Designing a nanobody against a bacterial Arm DNA-binding domain-containing protein

The surface this nanobody covers on its target, a bacterial Arm DNA-binding domain-containing protein, is made of beta strands, their loops and a neighboring helical stretch. It mixes hydrophobic side chains, positive charges and exposed backbone. All structures and outcomes here are computed rather than measured, with a model's assessment of the interface standing in for binding.

Target sequence: MKKENFTVTRISAYRCEDGKQQSIFWDAKTPGLGLRVTQSGSRAYVFESRLVGKTLRITIGDARVLDLGRAQLEATRLKALVGEGIHLSSRL

Starting nanobody: QVQLQESGGGLVQAGGSLRLSCAASGSTDGIDSMGWYRQAPGKQREFVAISHDTIKLHAGSVKGRFTISRDNAKNTVYLQMNSLEPEDTAVYYCNVNIGDDEYWGQGTQVTVSA

The two are predicted to dock like this:
């Protein structure tokens, strides 16, 4: 599935797909950064990474109060943290 | 369908230690991760630590002072908090992920006095 860069306009336009409890949209610019939109209209930035065949999810913050640039910085920081954790776990 | 019970919060002097616990009950098969967040007055909730399979991650602000651990047989996650500082004062929330589902505890207050 092709991703697009998040913009302020796109962030405001994403909607939960009909029949789902939530939809997650992914930023092409910032690997791991997603916007979770629930059926009830809740909007949150999340960080996700595939680890050991399972999805690691860390909640970044409410998209109504945390701007896109701050969410992108936090996701980048979390990606680095995950990389350090994987590295340490594999070395012993 | 999952209930989270936090415990271990309280009042402690700076330099002290506390151990938080969070027990998950109910439909707990397939837990992917268990972790801790905190929310200080006037701030947004922030990530503290997470246990995901064999990987444990700690936020930079608590690394070296806080240690997350997990007892899978009891579906319980712990946060050992050492060298506590007044800046660690917050409500601490347990978080559990099972597939696409996310569960939050009610929170436990940690207050660190100077």
């Amino acid at each position: 599935m092709k991703k697009e860069n998040f913009t302020v306009t796109r962030i405001s336009a994403y909607r939960c797909e009909d029949g789902k409890q939530q939809s997650i949209f992914w930023d092409a610019k910032t690997p791991g950064l997603g916007l979770r939109v629930t059926q009830s209209g809740s909007r949150a930035y999340v960080f996700e990474s595939r680890l050991v065949g399972k999805t690691l999810r860390i909640t970044i913050g409410d998209a109504r109060v945390l701007d896109l640039g701050r969410a992108q910085l936090e996701a980048t920081r979390l990606k680095a943290l995950v990389g350090e954790g994987i590295h340490l776990s594999s070395r012993l | 369908q999952v209930q989270l019970q936090e415990s271990g919060g309280g009042l402690v002097q700076a330099g002290g230690s506390l151990r938080l616990s969070c027990a998950a009950s109910g439909s707990t098969d397939g837990i992917d991760s268990m972790g801790w967040y905190r929310q200080a007055p006037g701030k947004q909730r922030e990530f503290v630590a997470i246990s995901h399979d064999t990987i444990k991650l700690h936020a930079g602000s608590v690394k070296g002072r806080f240690t997350i651990s997990r007892d899978n047989a009891k579906n319980t996650v712990y946060l050992q908090m050492n060298s506590l500082e007044p800046e660690d004062t917050a409500v601490y929330y347990c978080n559990v992920n099972i597939g696409d589902d996310e569960y939050w505890g009610q929170g436990t207050q940690v207050t660190v006095s100077a």

Residues are numbered sequentially along each chain, not by an antibody scheme. Mutations are always in the binder, and each variant is compared with the parent sequence, the best design so far.

Q: What does I55→P + L57→M do in the CDR2 loop?

A: It is predicted to bind far more weakly. In the parent sequence, binder I55 rests against target L51 and I86, and binder L57 against target L81 and V82. The variant cannot be placed reliably. Proline may distort the loop, though methionine could share the blame.

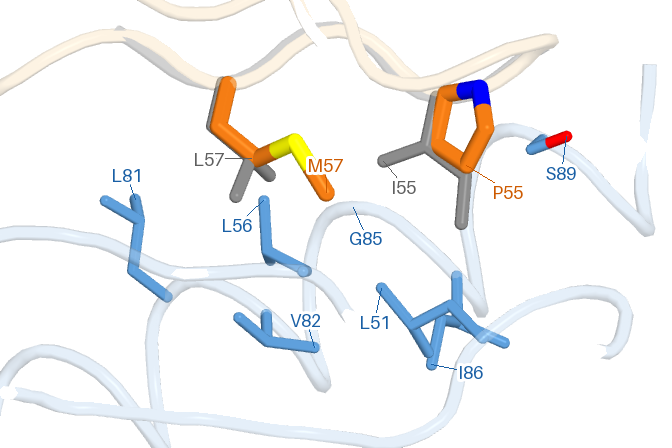
I55→P + L57→M is overlaid on the parent pose near target L51, L81, V82 and I86, with old side chains gray, new ones orange and target residues blue. In every panel, a dashed line is a polar contact in that particular model; the text counts only contacts that most of the models share.

Q: How does H52→F + N97→Q fare?

A: It comes out ahead in the prediction and becomes the parent sequence. Binder F52 gives up histidine's hydrogen bond to the backbone of target L51, but keeps contact with L51, K54 and L56 and adds T55. Binder residue 97 only grazes target R57 either way. A nonpolar ring plausibly suits the leucines, although neither mutation is tested alone.

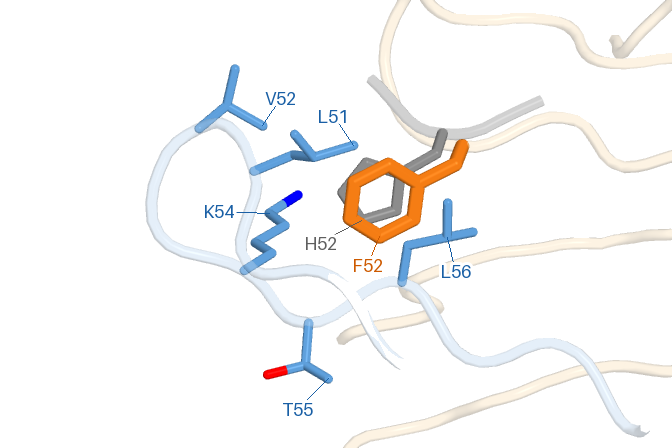
H52→F is shown with target L51, K54, T55 and L56.

Q: What about K56→L + L57→F?

A: The pair ranks lower. Binder residue 56 has no lasting target contact in either form. Binder F57 keeps target V82 but trades L81 for L51 and L56, so the ring may fit the helix less well than leucine.

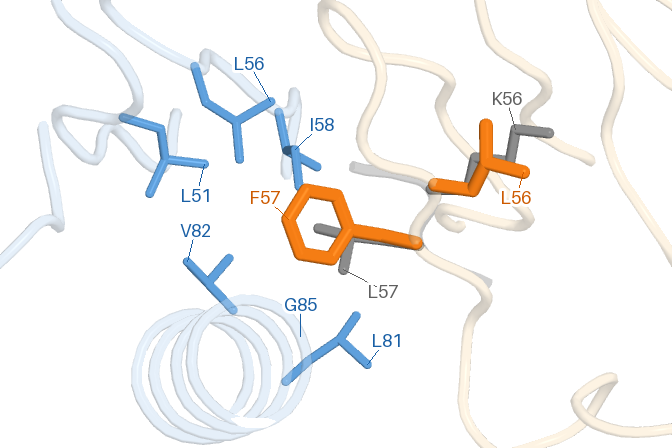
K56→L + L57→F is shown with target L51, L56, L81 and V82.

Q: Where does D32→K + F52→L + Q97→E land?

A: It is expected to be a weaker binder. Of the target residues that F52 covers, leucine retains only L56. Binder K32 loses a faint contact with target K54, and binder E97 merely brushes target T55 and R57. The shrunken contact at 52 is a likely contributor.

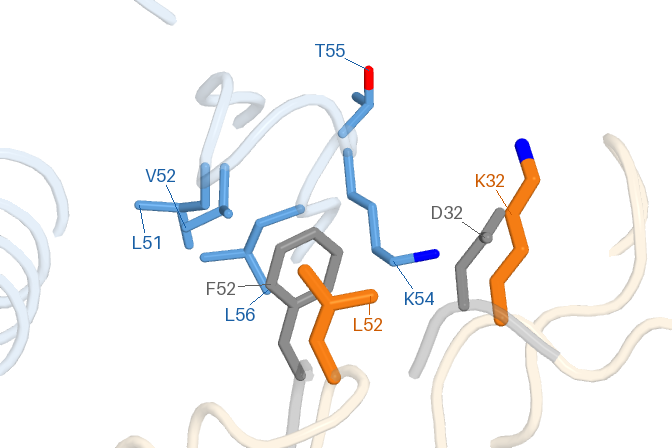
D32→K + F52→L is shown with target L51, K54, T55 and L56.

Q: What happens with F52→H + K56→T + H58→Y?

A: Binding is predicted to weaken. Histidine regains its hydrogen bond to the backbone of target L51 but loses T55. Binder T56 makes no lasting contact, and binder residue 58 still just skims target L81. This suggests that the ring's broader contact is worth more than the hydrogen bond.

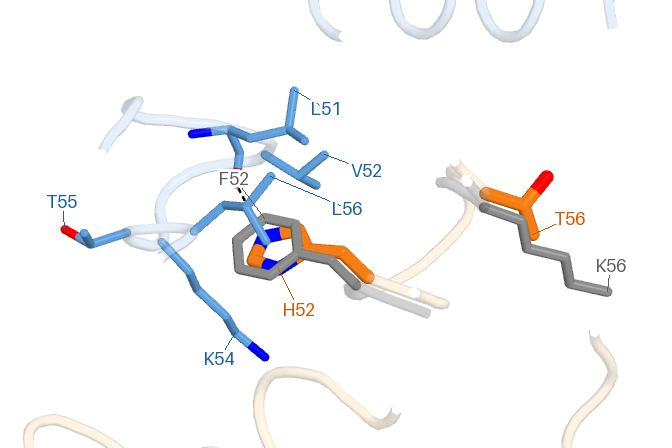
F52→H + K56→T is shown with target L51, K54, T55 and L56.

Q: And D32→S + H58→Y?

A: The prediction is essentially unchanged, and the parent sequence stays. Binder S32 lightly touches target K54, as aspartate does, along with T55, while binder Y58 remains marginal at target L81. Both positions appear to contribute little at this stage.

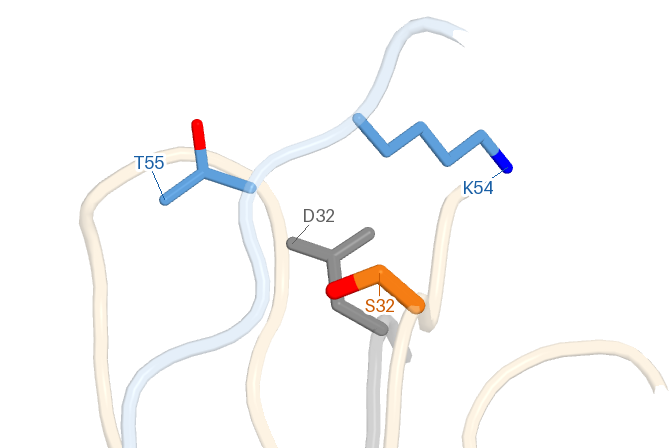
D32→S is shown with target K54 and T55.

Q: How does D32→Q + D53→W compare?

A: It falls far behind in the prediction, with no dependable placement on the target. In the parent sequence, binder D53 lies against target V52 and binder D32 grazes target K54. Since position 32 tolerates serine, the bulky tryptophan is the likelier problem.

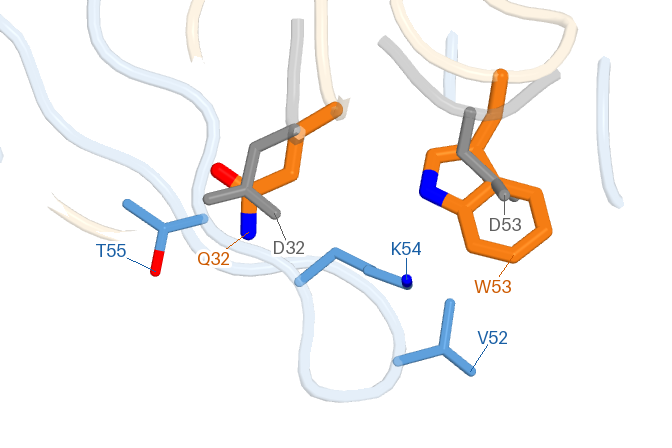
D32→Q + D53→W is shown with target V52, K54 and T55.

Q: What follows from I50→Y + H58→I?

A: A much weaker binder is expected. Binder Y50 keeps isoleucine's contacts with target L56 and I58 and even adds a hydrogen bond to the backbone of R57. Binder residue 58 stays peripheral. The contacts do not explain the drop, though tyrosine may be too large here.

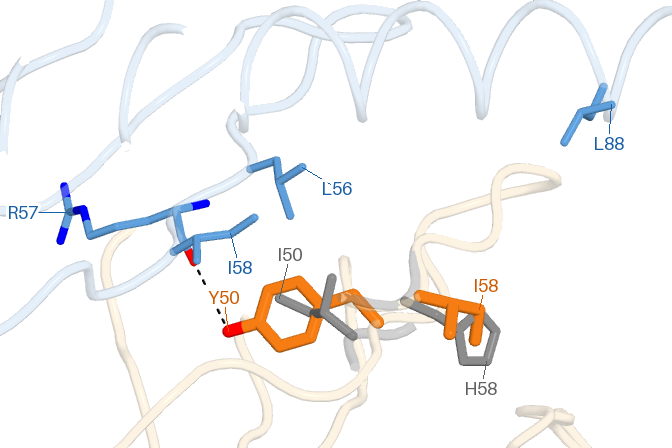
I50→Y + H58→I is shown with target L56, R57 and I58.

Q: What comes of S33→Q + I50→L + H58→A?

A: This variant is predicted to bind more tightly, and all three mutations are carried forward. Where serine has no lasting contact, the longer binder Q33 hydrogen bonds to the backbone of target R57. Binder L50 preserves the hydrophobic contact with target L56 and I58, and binder A58 stays marginal. Binder Y37 loses target I58, and binder E102 its hydrogen bond to target T59. The glutamine's bond may help, but the credit cannot be divided.

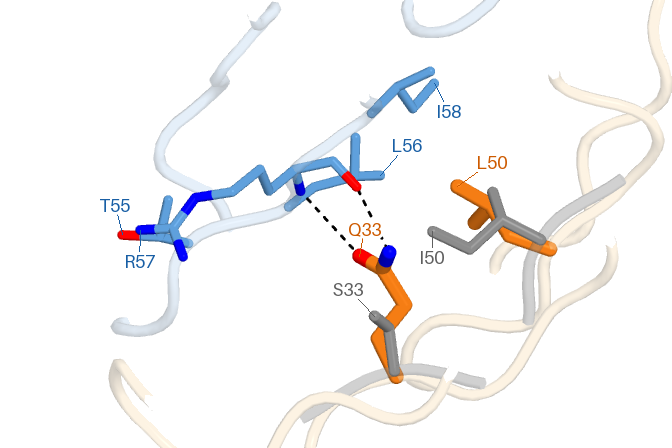
S33→Q + I50→L is shown with target L56, R57 and I58.

Q: How about the conservative set F52→Y + I55→V + L57→I?

A: It ranks lower. Binder F52 by now also reaches target V52, a contact that tyrosine loses, as does neighboring binder D53. Binder V55 keeps target I86 but swaps G85 for L51, while binder I57 stays on target L81 and V82. Even small changes of shape may unsettle this loop.

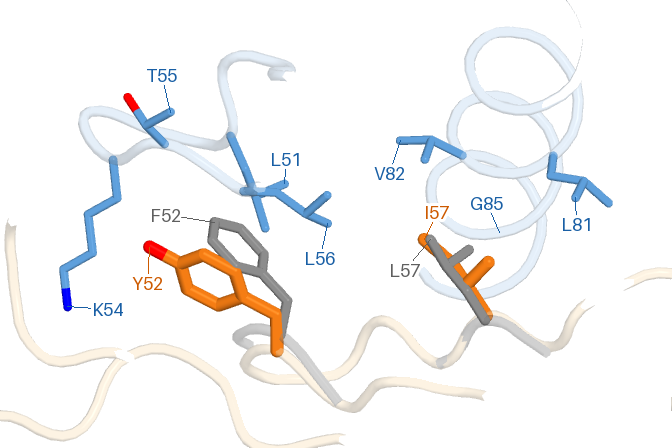
F52→Y + L57→I is shown with target L51, K54, L56, L81 and V82.

Q: What is the effect of F52→L + D100→S?

A: It is predicted to weaken binding. Binder L52 holds target K54 and L56 but lets go of L51, V52 and T55, and binder I55 shifts from target G85 and I86 to L51. Binder residue 100 only skirts target R57 in either form. Leucine again seems to cover too little.

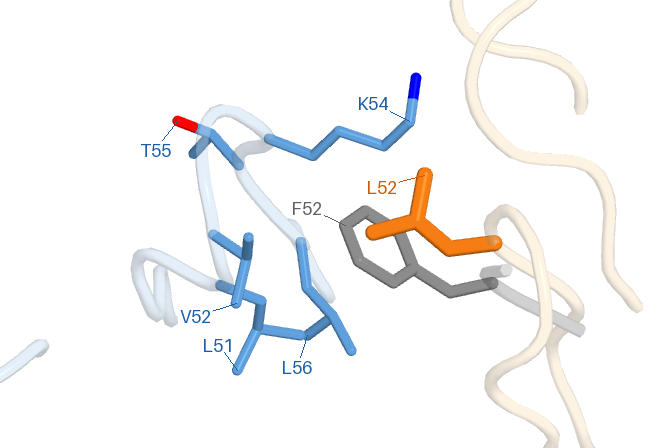
F52→L is shown with target L51, V52, K54, T55 and L56.

Q: What do the larger rings of F52→W + D100→Y bring?

A: The variant ranks far lower. Despite its size, binder W52 loses target V52 and T55, while binder Y100 only brushes target Q22 and R57. The salt bridge that binder D32 forms with target K54 in this parent sequence also disappears. Shape seems to count for more than bulk.

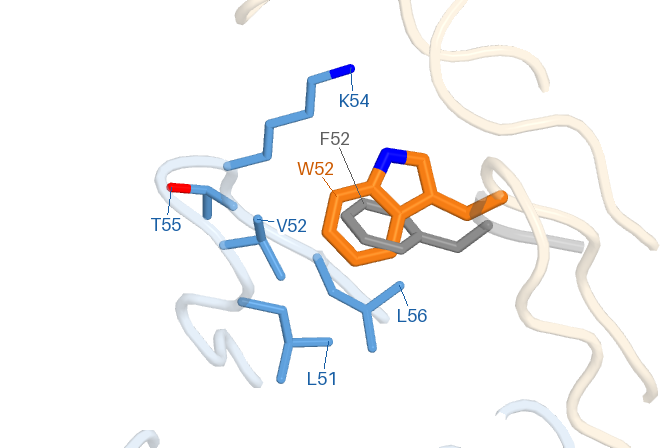
F52→W is shown with target L51, V52, K54, T55 and L56.

Q: Where does L50→K + F52→L + D100→E stand?

A: It is predicted to bind much more weakly. Binder E100 gains a salt bridge to target R57 and binder K50 a hydrogen bond to that residue's backbone. However, K50 also brings a charge beside hydrophobic target L56 and I58, and binder L52 loses target V52 and T55. Those costs probably outweigh the new bonds.

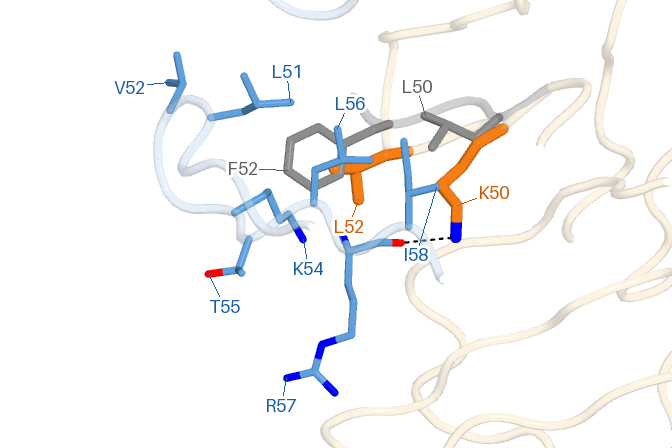
L50→K + F52→L is shown with target V52, T55, L56, R57 and I58.

Q: What does D32→N + L57→K do?

A: It comes out far behind in the prediction, and its position on the target is uncertain. Asparagine removes the charge that pairs with target K54, and lysine puts a charge where leucine meets nonpolar target L81 and V82. Either could be costly.

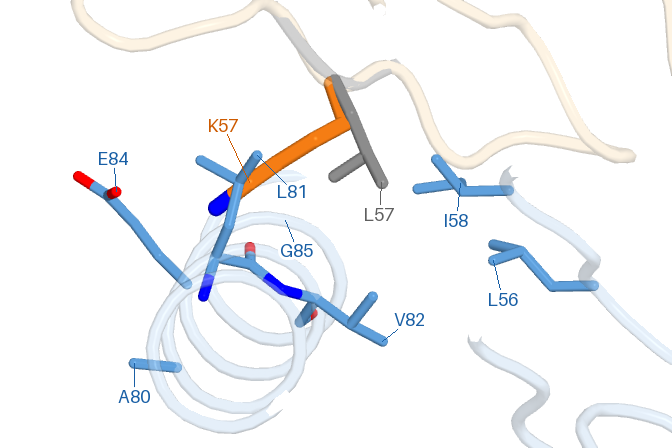
L57→K is overlaid on the parent pose near target L81, V82 and E84.

Q: How does Q33→E + L50→Y perform?

A: It is expected to be a far weaker binder, and no trustworthy complex emerges. Glutamate cannot donate a hydrogen bond to the backbone of target R57 as glutamine can. Tyrosine, present in a second large drop, may crowd target L56 and I58.

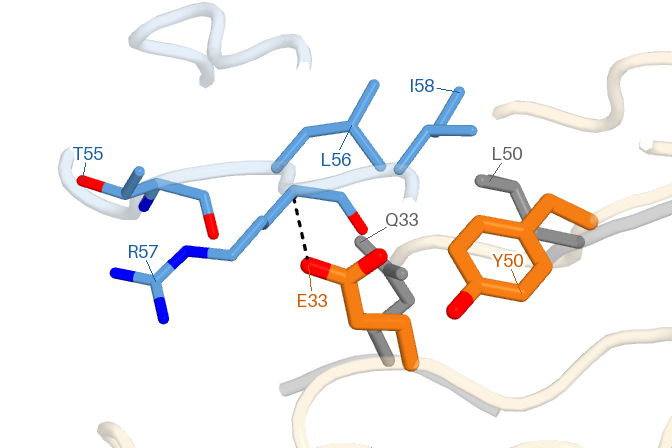
Q33→E + L50→Y is shown with target L56, R57 and I58.

Q: What about D32→E + L57→Q?

A: Predicted binding weakens sharply, and the model finds no reliable arrangement. Glutamate keeps the charge that pairs with target K54, so suspicion falls more on polar glutamine facing target L81 and V82, though glutamate's extra length may also matter.

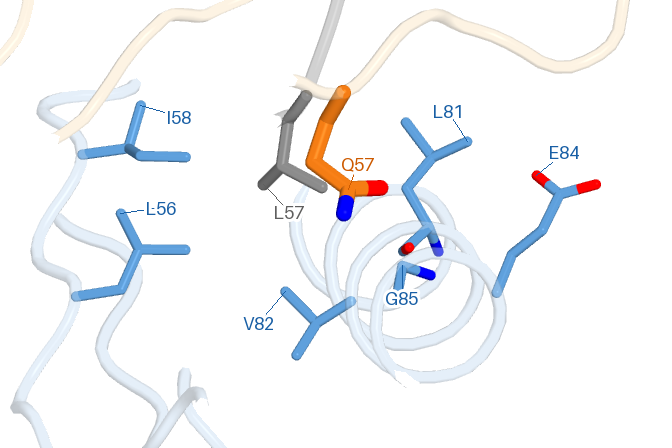
L57→Q is shown with target L81, V82 and E84.

Q: What results from L57→V + Q97→N?

A: The pair is predicted to strengthen binding and becomes the parent sequence. Binder V57 keeps leucine's contacts with target L81 and V82. Binder Q97, which by now lies against target R57 and hydrogen bonds to its backbone, reverts to an asparagine that hardly reaches it. The contacts leave the gain unexplained, although compact valine may sit more comfortably on the helix.

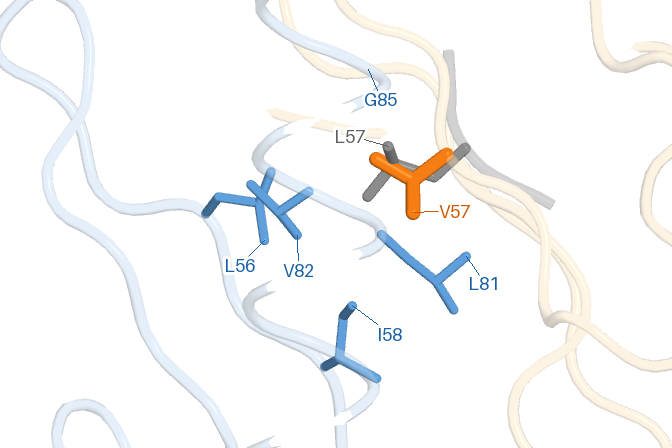
L57→V is shown with target L81, V82 and G85.

Q: How does D32→W + L50→R fare?

A: It ranks far lower and cannot be positioned with confidence. Tryptophan cannot form the salt bridge to target K54, and arginine brings bulk and charge to hydrophobic target L56 and I58. Both are plausible causes.

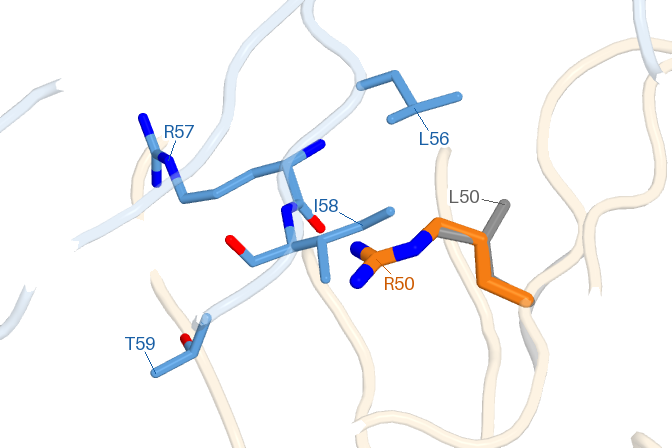
L50→R is overlaid on the parent pose near target L56, R57 and I58.

The best design overall carries S33→Q + I50→L + H52→F + L57→V + H58→A. It is predicted to bind far more tightly than the starting nanobody, and its interface is modelled with confidence.

Final nanobody: QVQLQESGGGLVQAGGSLRLSCAASGSTDGIDQMGWYRQAPGKQREFVALSFDTIKVAAGSVKGRFTISRDNAKNTVYLQMNSLEPEDTAVYYCNVNIGDDEYWGQGTQVTVSA

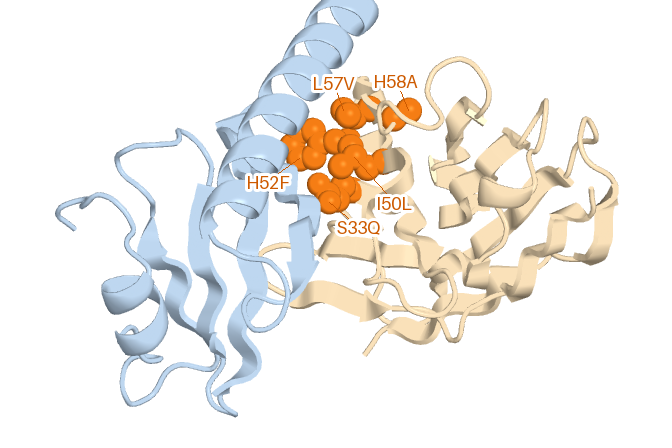
The whole final complex is shown with the target pale blue, the binder pale orange and the side chains that differ from the start as orange spheres.

What does this target want from a binder? Every variant combines mutations, so the preferences are inferred. The predictions favor a hydrophobic center: phenylalanine at binder position 52, spread over target L51, V52, K54, T55 and L56; leucine or isoleucine at 50, against target L56 and I58; isoleucine at 55, against target G85 and I86; and valine or leucine at 57, against target L81 and V82. Framework F47, never varied, extends this patch to target L78.

Around that center, the favored design hydrogen bonds to the target's backbone, with binder Q33, Y37 and Q44 reaching target R57, T59 and D62, respectively. Opposite charges pair at the rim: binder D32 with target K54, binder D100 with target R57, binder E102 with target R36, and binder K63 with target E84. Binder positions 56 and 58 make little direct contact.

The predictions disfavor variants with tyrosine or a positive charge at binder position 50, a polar, charged or aromatic residue at 57, proline at 55, tryptophan at 53, or any tested replacement for F52. They favor a close nonpolar fit at the center, and an extra hydrogen bond or salt bridge does not appear to make up for losing it.